# Mutating a helical minibinder against an anti-sigma factor antagonist

The starting design was a 63-residue minibinder that laid its second and third helices against a mostly helical face of the target, an anti-sigma factor antagonist. All structures and outcomes here were computed, and none was confirmed by experiment.

Target sequence: MAEQPAPREQLTATVTVHATVAHLHLSGELDMDTVPDVEAAVRTAFLGHPRIIIIEASALSFCDCAGLGALLRASRRITDTGGVFHLENPSPRLVRLAALTGTSAALGLAAPLSPPRQEPRVDAPAIGAGR

Starting design: LRRLRELKEFLNDEEDKELMSQFIEYLEEQLPESPDDPELQKELQEMRESAIRQLEKIIEQQQ

Backbone model:
Amino acid sequence: MAEQPAPREQLTATVTVHATVAHLHLSGELDMDTVPDVEAAVRTAFLGHPRIIIIEASALSFCDCAGLGALLRASRRITDTGGVFHLENPSPRLVRLAALTGTSAALGLAAPLSPPRQEPRVDAPAIGAGR
Amino acid sequence: LRRLRELKEFLNDEEDKELMSQFIEYLEEQLPESPDDPELQKELQEMRESAIRQLEKIIEQQQ
Repeated sequence: MAEQPAPREQLTATVTVHATVAHLHLSGELDMDTVPDVEAAVRTAFLGHPRIIIIEASALSFCDCAGLGALLRASRRITDTGGVFHLENPSPRLVRLAALTGTSAALGLAAPLSPPRQEPRVDAPAIGAGR
Repeated sequence: LRRLRELKEFLNDEEDKELMSQFIEYLEEQLPESPDDPELQKELQEMRESAIRQLEKIIEQQQ
């Protein structure tokens, strides 16, 4: 048995199912080393044949491109069954990465996003952002 | 990937450049391994093409 997954660099994924909705609550860091943990949680969620997958990312402290790939794969799997994927409360970094790579819609972040992340306004000063 | 590198240099935001550099590096590491996994190869190629189109839009908006 390798070292237990309790260290700070681990990822915890908790799956809860209510009716046809599977919620995956991610905590910790999502990277190449922890992608398998997310994929195991996704497999668990699919045992219930959900119509909606929601990944809650508010406790996800880090997500790199490997993590982005894992999220996209989960999205593809649910949409392949006709279902819907949502990513809730992604970090500003993840939102920016999705925006730069054109993958926001696949993650359910279709619109410019919502303010909850980071006050979109830094407000104001945007002379260059005159639109 | 050459197109992505070109487009990255026109981004105004330094954090965006850094993120795109990390994304390009990820693609460079994964694409050579993807021939043994056709689904992964397709995903990586689609991500690359999507990023190209998105960067073109962003740069156009930056004037």

On binder helix 2, D16 formed a salt bridge with target R96, and Q22 hydrogen-bonded to target R93. Binder L19 lay against both arginines and joined D16, M20 and I58 around target L100. Binder F23 rested on target C65 and T101, and Y26 on target C65 and A66.

On binder helix 3, S50, A51 and Q54 hydrogen-bonded to the target backbone between A99 and G102. Binder M47 covered target L72, E43 paired with target R73, and K42 sat near the like charge of target R76.

## Step 1: F23K, Y26K

With F23K and Y26K, binding was expected to fall far below that of the starting design. No reliable pose emerged. Both rings had covered target C65, and flexible, charged lysines probably made poor substitutes on this largely nonpolar patch.

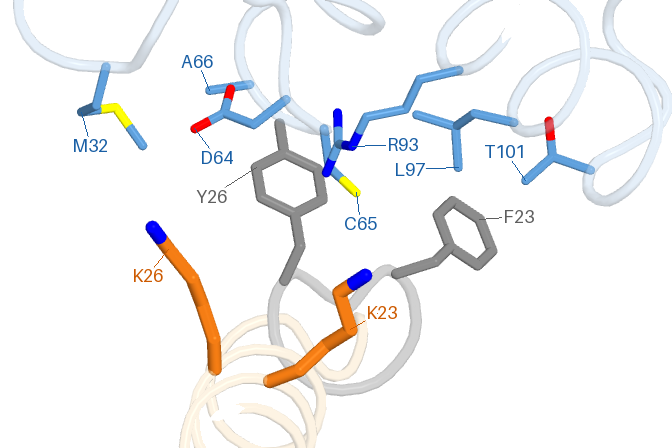
F23K and Y26K laid onto the earlier pose near target C65, A66 and T101, with old side chains gray, new ones orange and target residues blue. These views use one predicted model apiece and draw its polar contacts as dashes; the text counts only contacts that most of the models share.

## Step 2: S50A, L55Y

For S50A with L55Y, predicted affinity was much lower than for the starting design, and the binder's placement was uncertain. Alanine lacked the hydroxyl that had bonded to the backbone of target T101 and G102, while tyrosine added bulk where L55 had grazed target L100. Either could have been responsible.

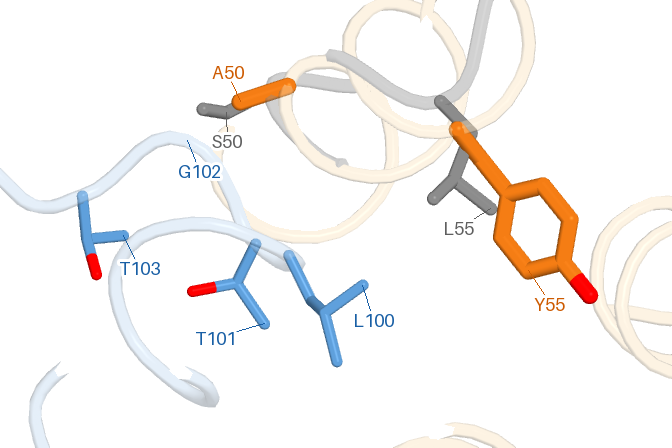
S50A and L55Y beside target L100, T101 and G102.

## Step 3: D16N, Q61A

The D16N, Q61A variant was dropped, as it was predicted to bind far worse. It had no dependable pose. Binder Q61 had made no steady contact, so the likelier cost was neutralizing D16, the salt-bridge partner of target R96.

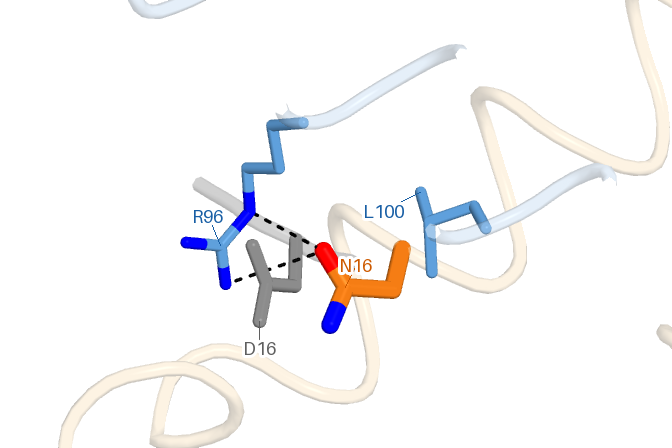
D16N beside target R96 and L100.

## Step 4: L19Q, Y26W

L19Q with Y26W was flagged for a large predicted affinity loss. The complex could not be modelled with confidence. Glutamine put a polar amide where leucine had met target L100, and tryptophan may have been too large for the site on target C65 and A66.

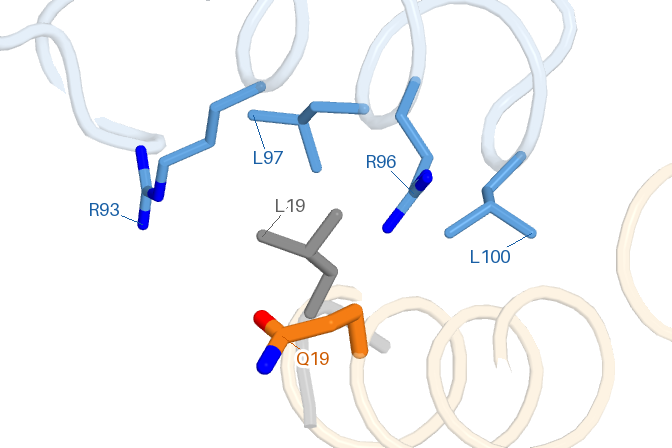
L19Q laid onto the earlier pose, with target R93, R96, L97 and L100.

## Step 5: Y26H, S50D, A51M, L55F

Once Y26H, S50D, A51M and L55F were introduced, expected binding fell sharply against the best design so far. The pose was unresolved. Binder S50 and A51 had sat close to the target backbone at T101, where a charge or a longer side chain plausibly did not fit, though the other mutations may also have contributed.

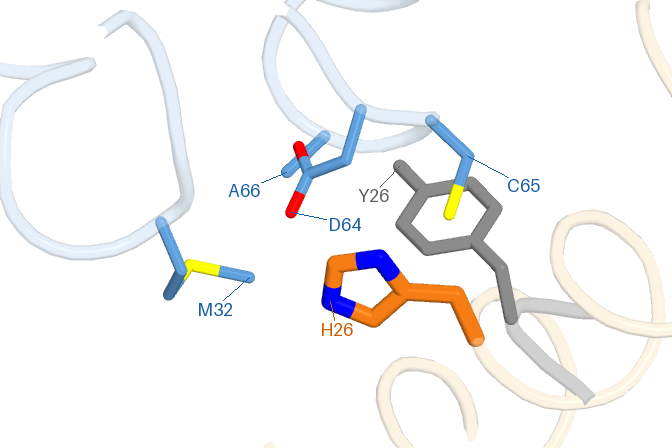
Y26H beside target M32, C65 and A66.

## Step 6: L11I, F23A

Computed affinity for L11I with F23A was far below that of the best design so far. Binder position 11 had no steady contact before or after. Where F23 had pressed on target C65 and T101, alanine only brushed them and L97. Binder M47 also lost target L72, and Q54 lost its bond to target A99, suggesting that the ring helped seat helix 3 as well.

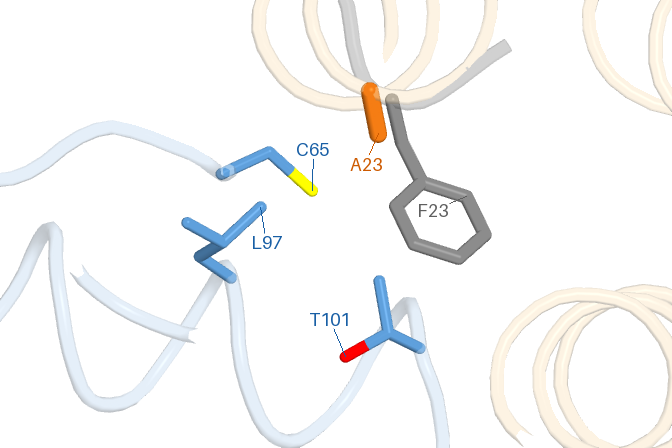
F23A beside target C65, L97 and T101.

## Step 7: D13H, E43M

The D13H, E43M variant was set aside, with much weaker predicted binding. No trustworthy pose was found. Binder D13 had no lasting target contact, whereas E43 had paired with target R73, a charge that methionine could not complement.

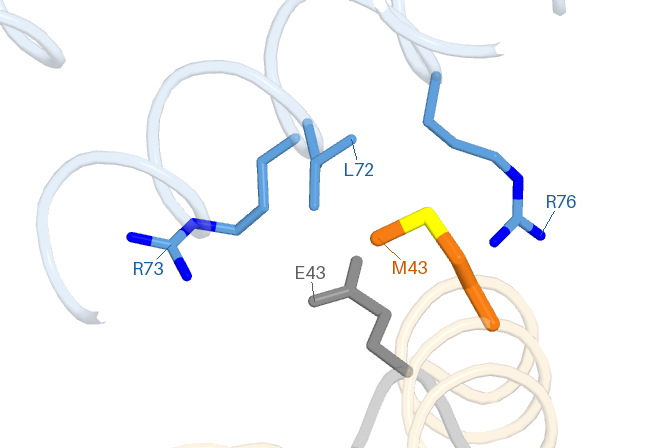
E43M beside target L72, R73 and R76.

## Step 8: F23L, Q54L

The flag on F23L with Q54L was a steep loss of modelled affinity. The binder could not be placed reliably. Leucine offered less surface than phenylalanine for target C65 and T101, and at binder position 54 it lacked the amide that had bonded to the backbone of target A99. The two effects could not be separated.

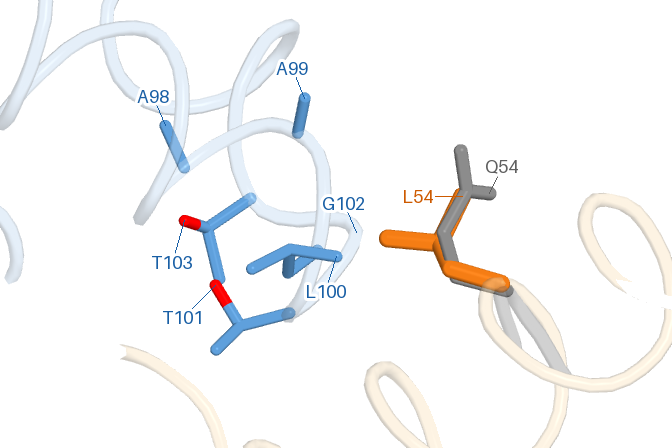
Q54L laid onto the earlier pose, with target A99, L100, T101 and G102.

## Step 9: E15D, L19E

With E15D and L19E, binding was expected to decrease relative to the best design so far. Binder D15 only skimmed target R96. E19 gained a salt bridge with target R93 and lay against target L97 and L100, but no longer rested on R96. The new charge pair apparently did not repay the cost of putting a carboxylate among leucines.

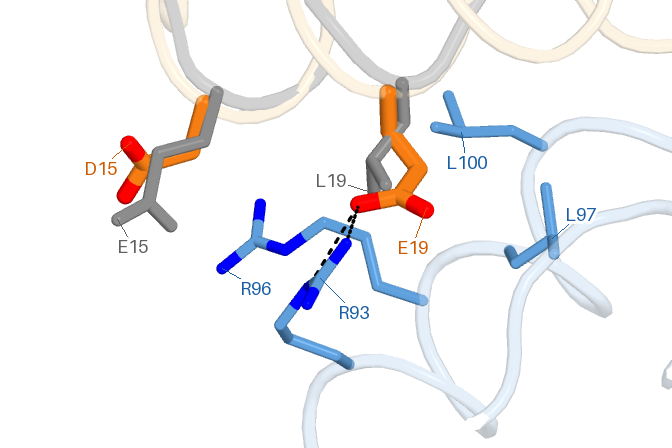
L19E and E15D beside target R93, R96, L97 and L100.

## Step 10: M47R, L55I

For M47R with L55I, predicted affinity was similar to that of the best design so far. Arginine kept the contact with target L72, presumably through its aliphatic stem, and I55 settled onto target L100. Binder D13 and Q61 reached target P115 and L113, respectively, but A51 lost its backbone bond to target T101. Gains and losses may have cancelled, and neither mutation was kept.

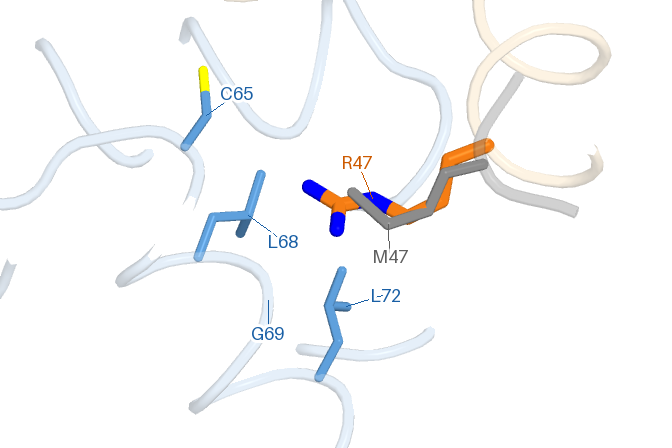
M47R beside target L68, G69 and L72.

## Step 11: L19A, Y26W, E39W, K42E

The L19A, Y26W, E39W, K42E variant was discarded, being modelled to bind far worse. Its pose was indeterminate. K42E could in principle have relieved repulsion from target R76, but alanine removed most of the side chain that had met target R93, R96 and L100. The tryptophans, one at a position without steady contact, further obscured the cause.

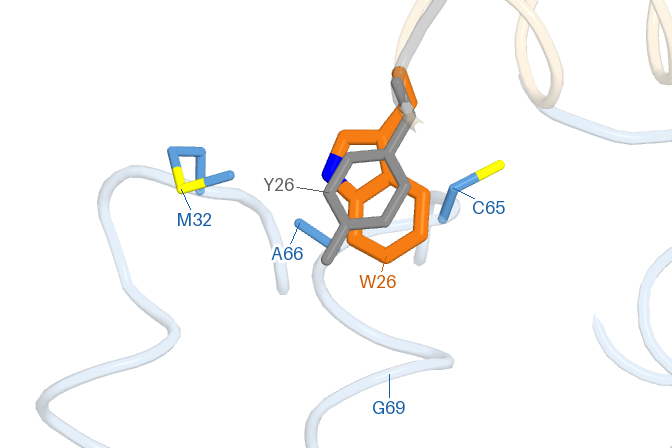
Y26W beside target M32, C65, A66 and G69.

## Step 12: E43L, L55Y

E43L with L55Y drew a flag for a large computed affinity loss. No convincing pose resulted. As in step 7, a nonpolar residue replaced the partner of target R73, and as in step 2, tyrosine was introduced near target L100. Neither was tested alone.

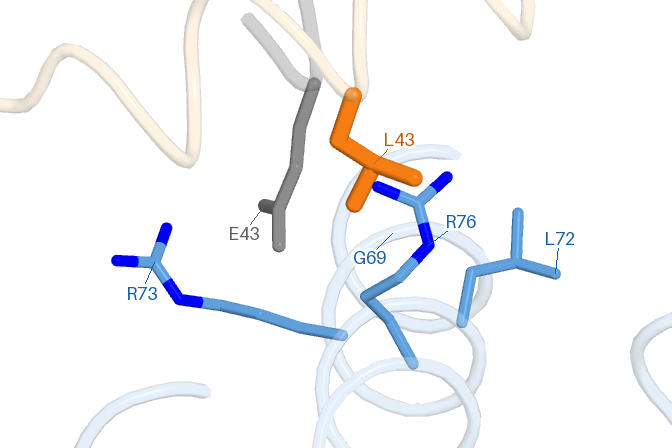
E43L beside target G69, L72, R73 and R76.

## Step 13: L11F, E15R, L40F, A51E

After L11F, E15R, L40F and A51E, binding was expected to drop far below the best design so far. The arrangement of the chains was uncertain. Of these binder positions, only A51 had been firmly engaged, backbone to backbone with target T101, so a bulky, charged glutamate there was the most plausible cause.

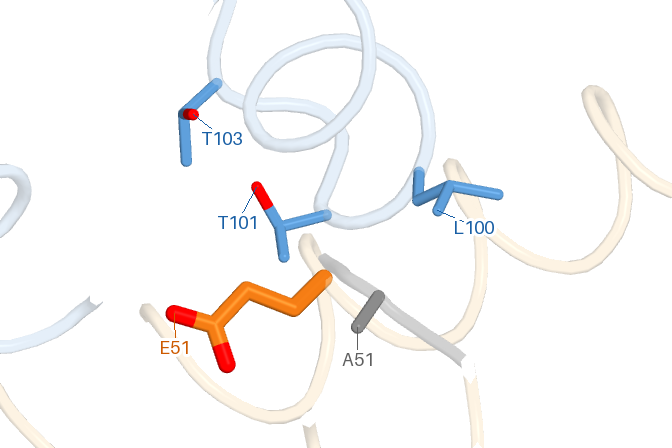
A51E laid onto the earlier pose, with target L100, T101 and T103.

## Step 14: E29R, E43Q

For E29R with E43Q, predicted affinity was higher than for the best design so far. Binder position 29 made no steady contact in either form. Q43 gave up the salt bridge but hydrogen-bonded to target R73, lay against it, and also bonded to the backbone of target G69.

An amide can both donate and accept hydrogen bonds, which may explain why it suited a site where the methionine and leucine variants had fared badly. An indirect contribution from E29R remained possible, and both mutations were carried forward.

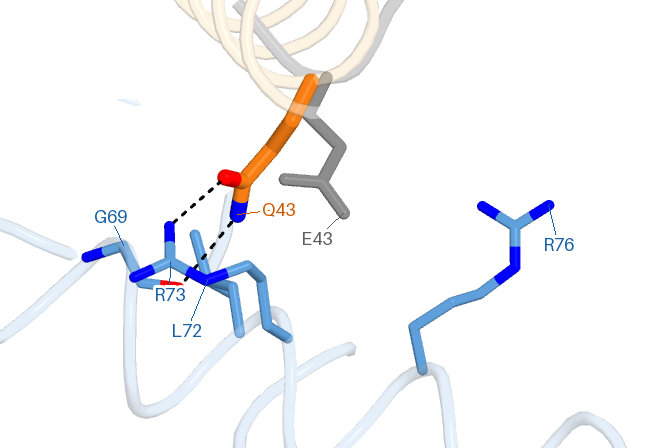
E43Q beside target G69, L72, R73 and R76.

## Step 15: D13F, E15D, Q30R, L40H

The D13F, E15D, Q30R, L40H variant was rejected, with predicted binding far below the new best design. It yielded no reliable pose. Binder D13, Q30 and L40 had only grazed target R96, M32 and R73, respectively, and E15 had no steady partner, so the contacts did not explain the loss.

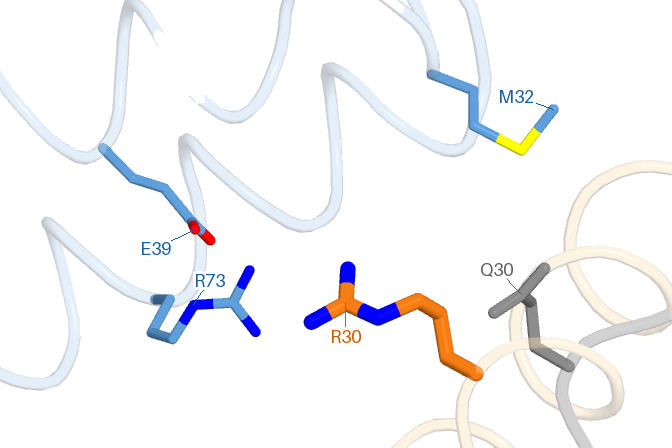
Q30R with target M32 and R73.

## Step 16: D13N, E15W, L19K, L40M

D13N, E15W, L19K and L40M together were flagged for a severe loss of predicted affinity. The binder's position was again unclear. L19 was the only well-engaged residue changed, and a lysine beside target R93 and R96 would probably have been repelled.

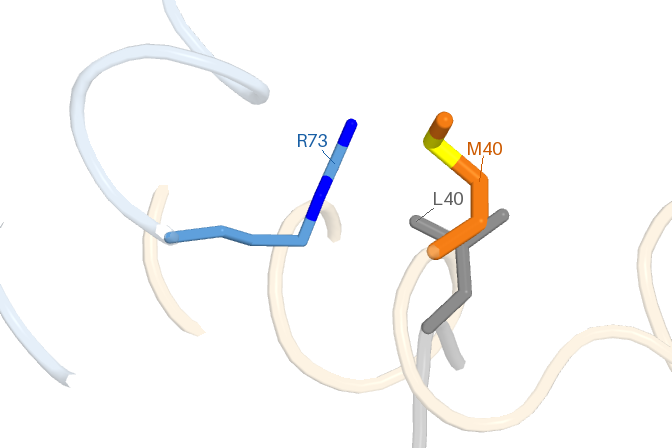
L40M laid onto the earlier pose, with target R73.

## Step 17: D13E, D16E, L19F, S50A

Once D13E, D16E, L19F and S50A were made, expected binding decreased greatly relative to the best design so far. The binder took a different pose. E16 kept the contacts with target R96 and L100, but F19 lay on target D64, C65, L68, L97 and T101, and neither E13 nor A50 held a steady contact. The larger ring and the missing serine hydroxyl may together have displaced the helices.

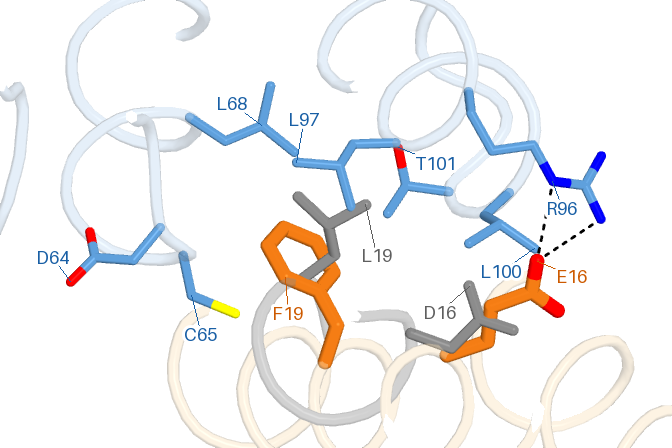
L19F and D16E, with the old binder laid onto the new pose, near target C65, L68, R96, L97 and L100.

## Step 18: M20I, Q22E, K42R, Q54S

The M20I, Q22E, K42R, Q54S variant was a keeper, predicted to bind better than the best design so far. Binder I20 stayed on target L100, and E22 turned a hydrogen bond with target R93 into a salt bridge. S54 gave up glutamine's packing but bonded to the backbone of target L100 as well as A99.

Binder R42 came near the like charge of target R76, where K42 had by then made no steady contact. The new polar interactions plausibly outweighed this, though no single mutation could be credited.

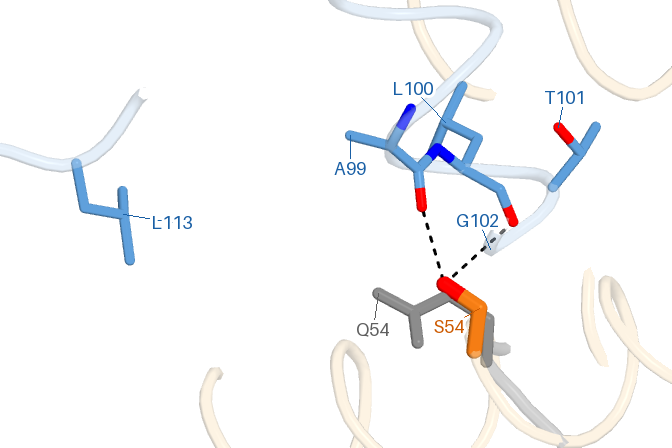
Q54S beside target A99, L100, T101 and G102.

## The final design

The best design overall came from step 18 and carried M20I, Q22E, E29R, K42R, E43Q and Q54S. It was predicted to bind better than the start, with a confidently modelled interface that also included a salt bridge from binder E46 to target R76.

Final sequence: LRRLRELKEFLNDEEDKELISEFIEYLERQLPESPDDPELQRQLQEMRESAIRSLEKIIEQQQ

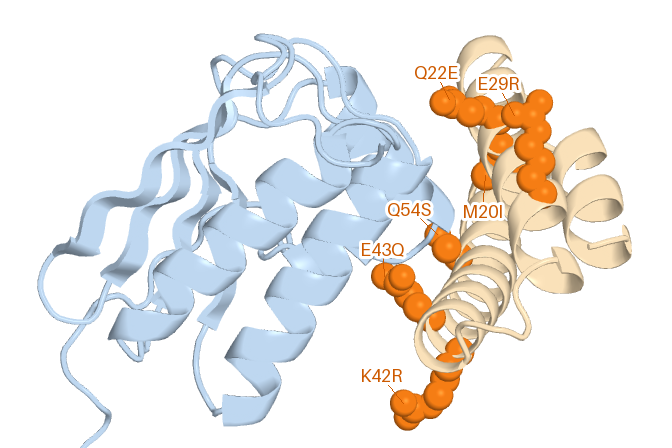
The final complex, with the target pale blue, the binder pale orange and side chains that differ from the start as orange spheres.

## What this target wants from a binder

The predictions favored nonpolar cover for target L100, supplied by binder L19, I20, L55 and I58, and aromatic rings at binder positions 23 and 26 over target C65. Position 47 appeared to accept either methionine or arginine against target L72.

Along the target backbone from A99 to G102, they favored small residues able to approach closely and hydrogen-bond: serine at binder positions 50 and 54, and alanine, through its backbone, at 51. The target's arginines were best met by acidic or amide side chains, with binder D16 at target R96, E22 at target R93, E46 at target R76 and Q43 at target R73.

Variants fared worse in the predictions when they replaced binder L19, F23 or Y26, neutralized D16, removed the S50 hydroxyl, enlarged A51, made position 43 or 54 nonpolar, or put an aromatic ring at 55. Each of those changes came with other mutations, so they are best read as likely things to avoid.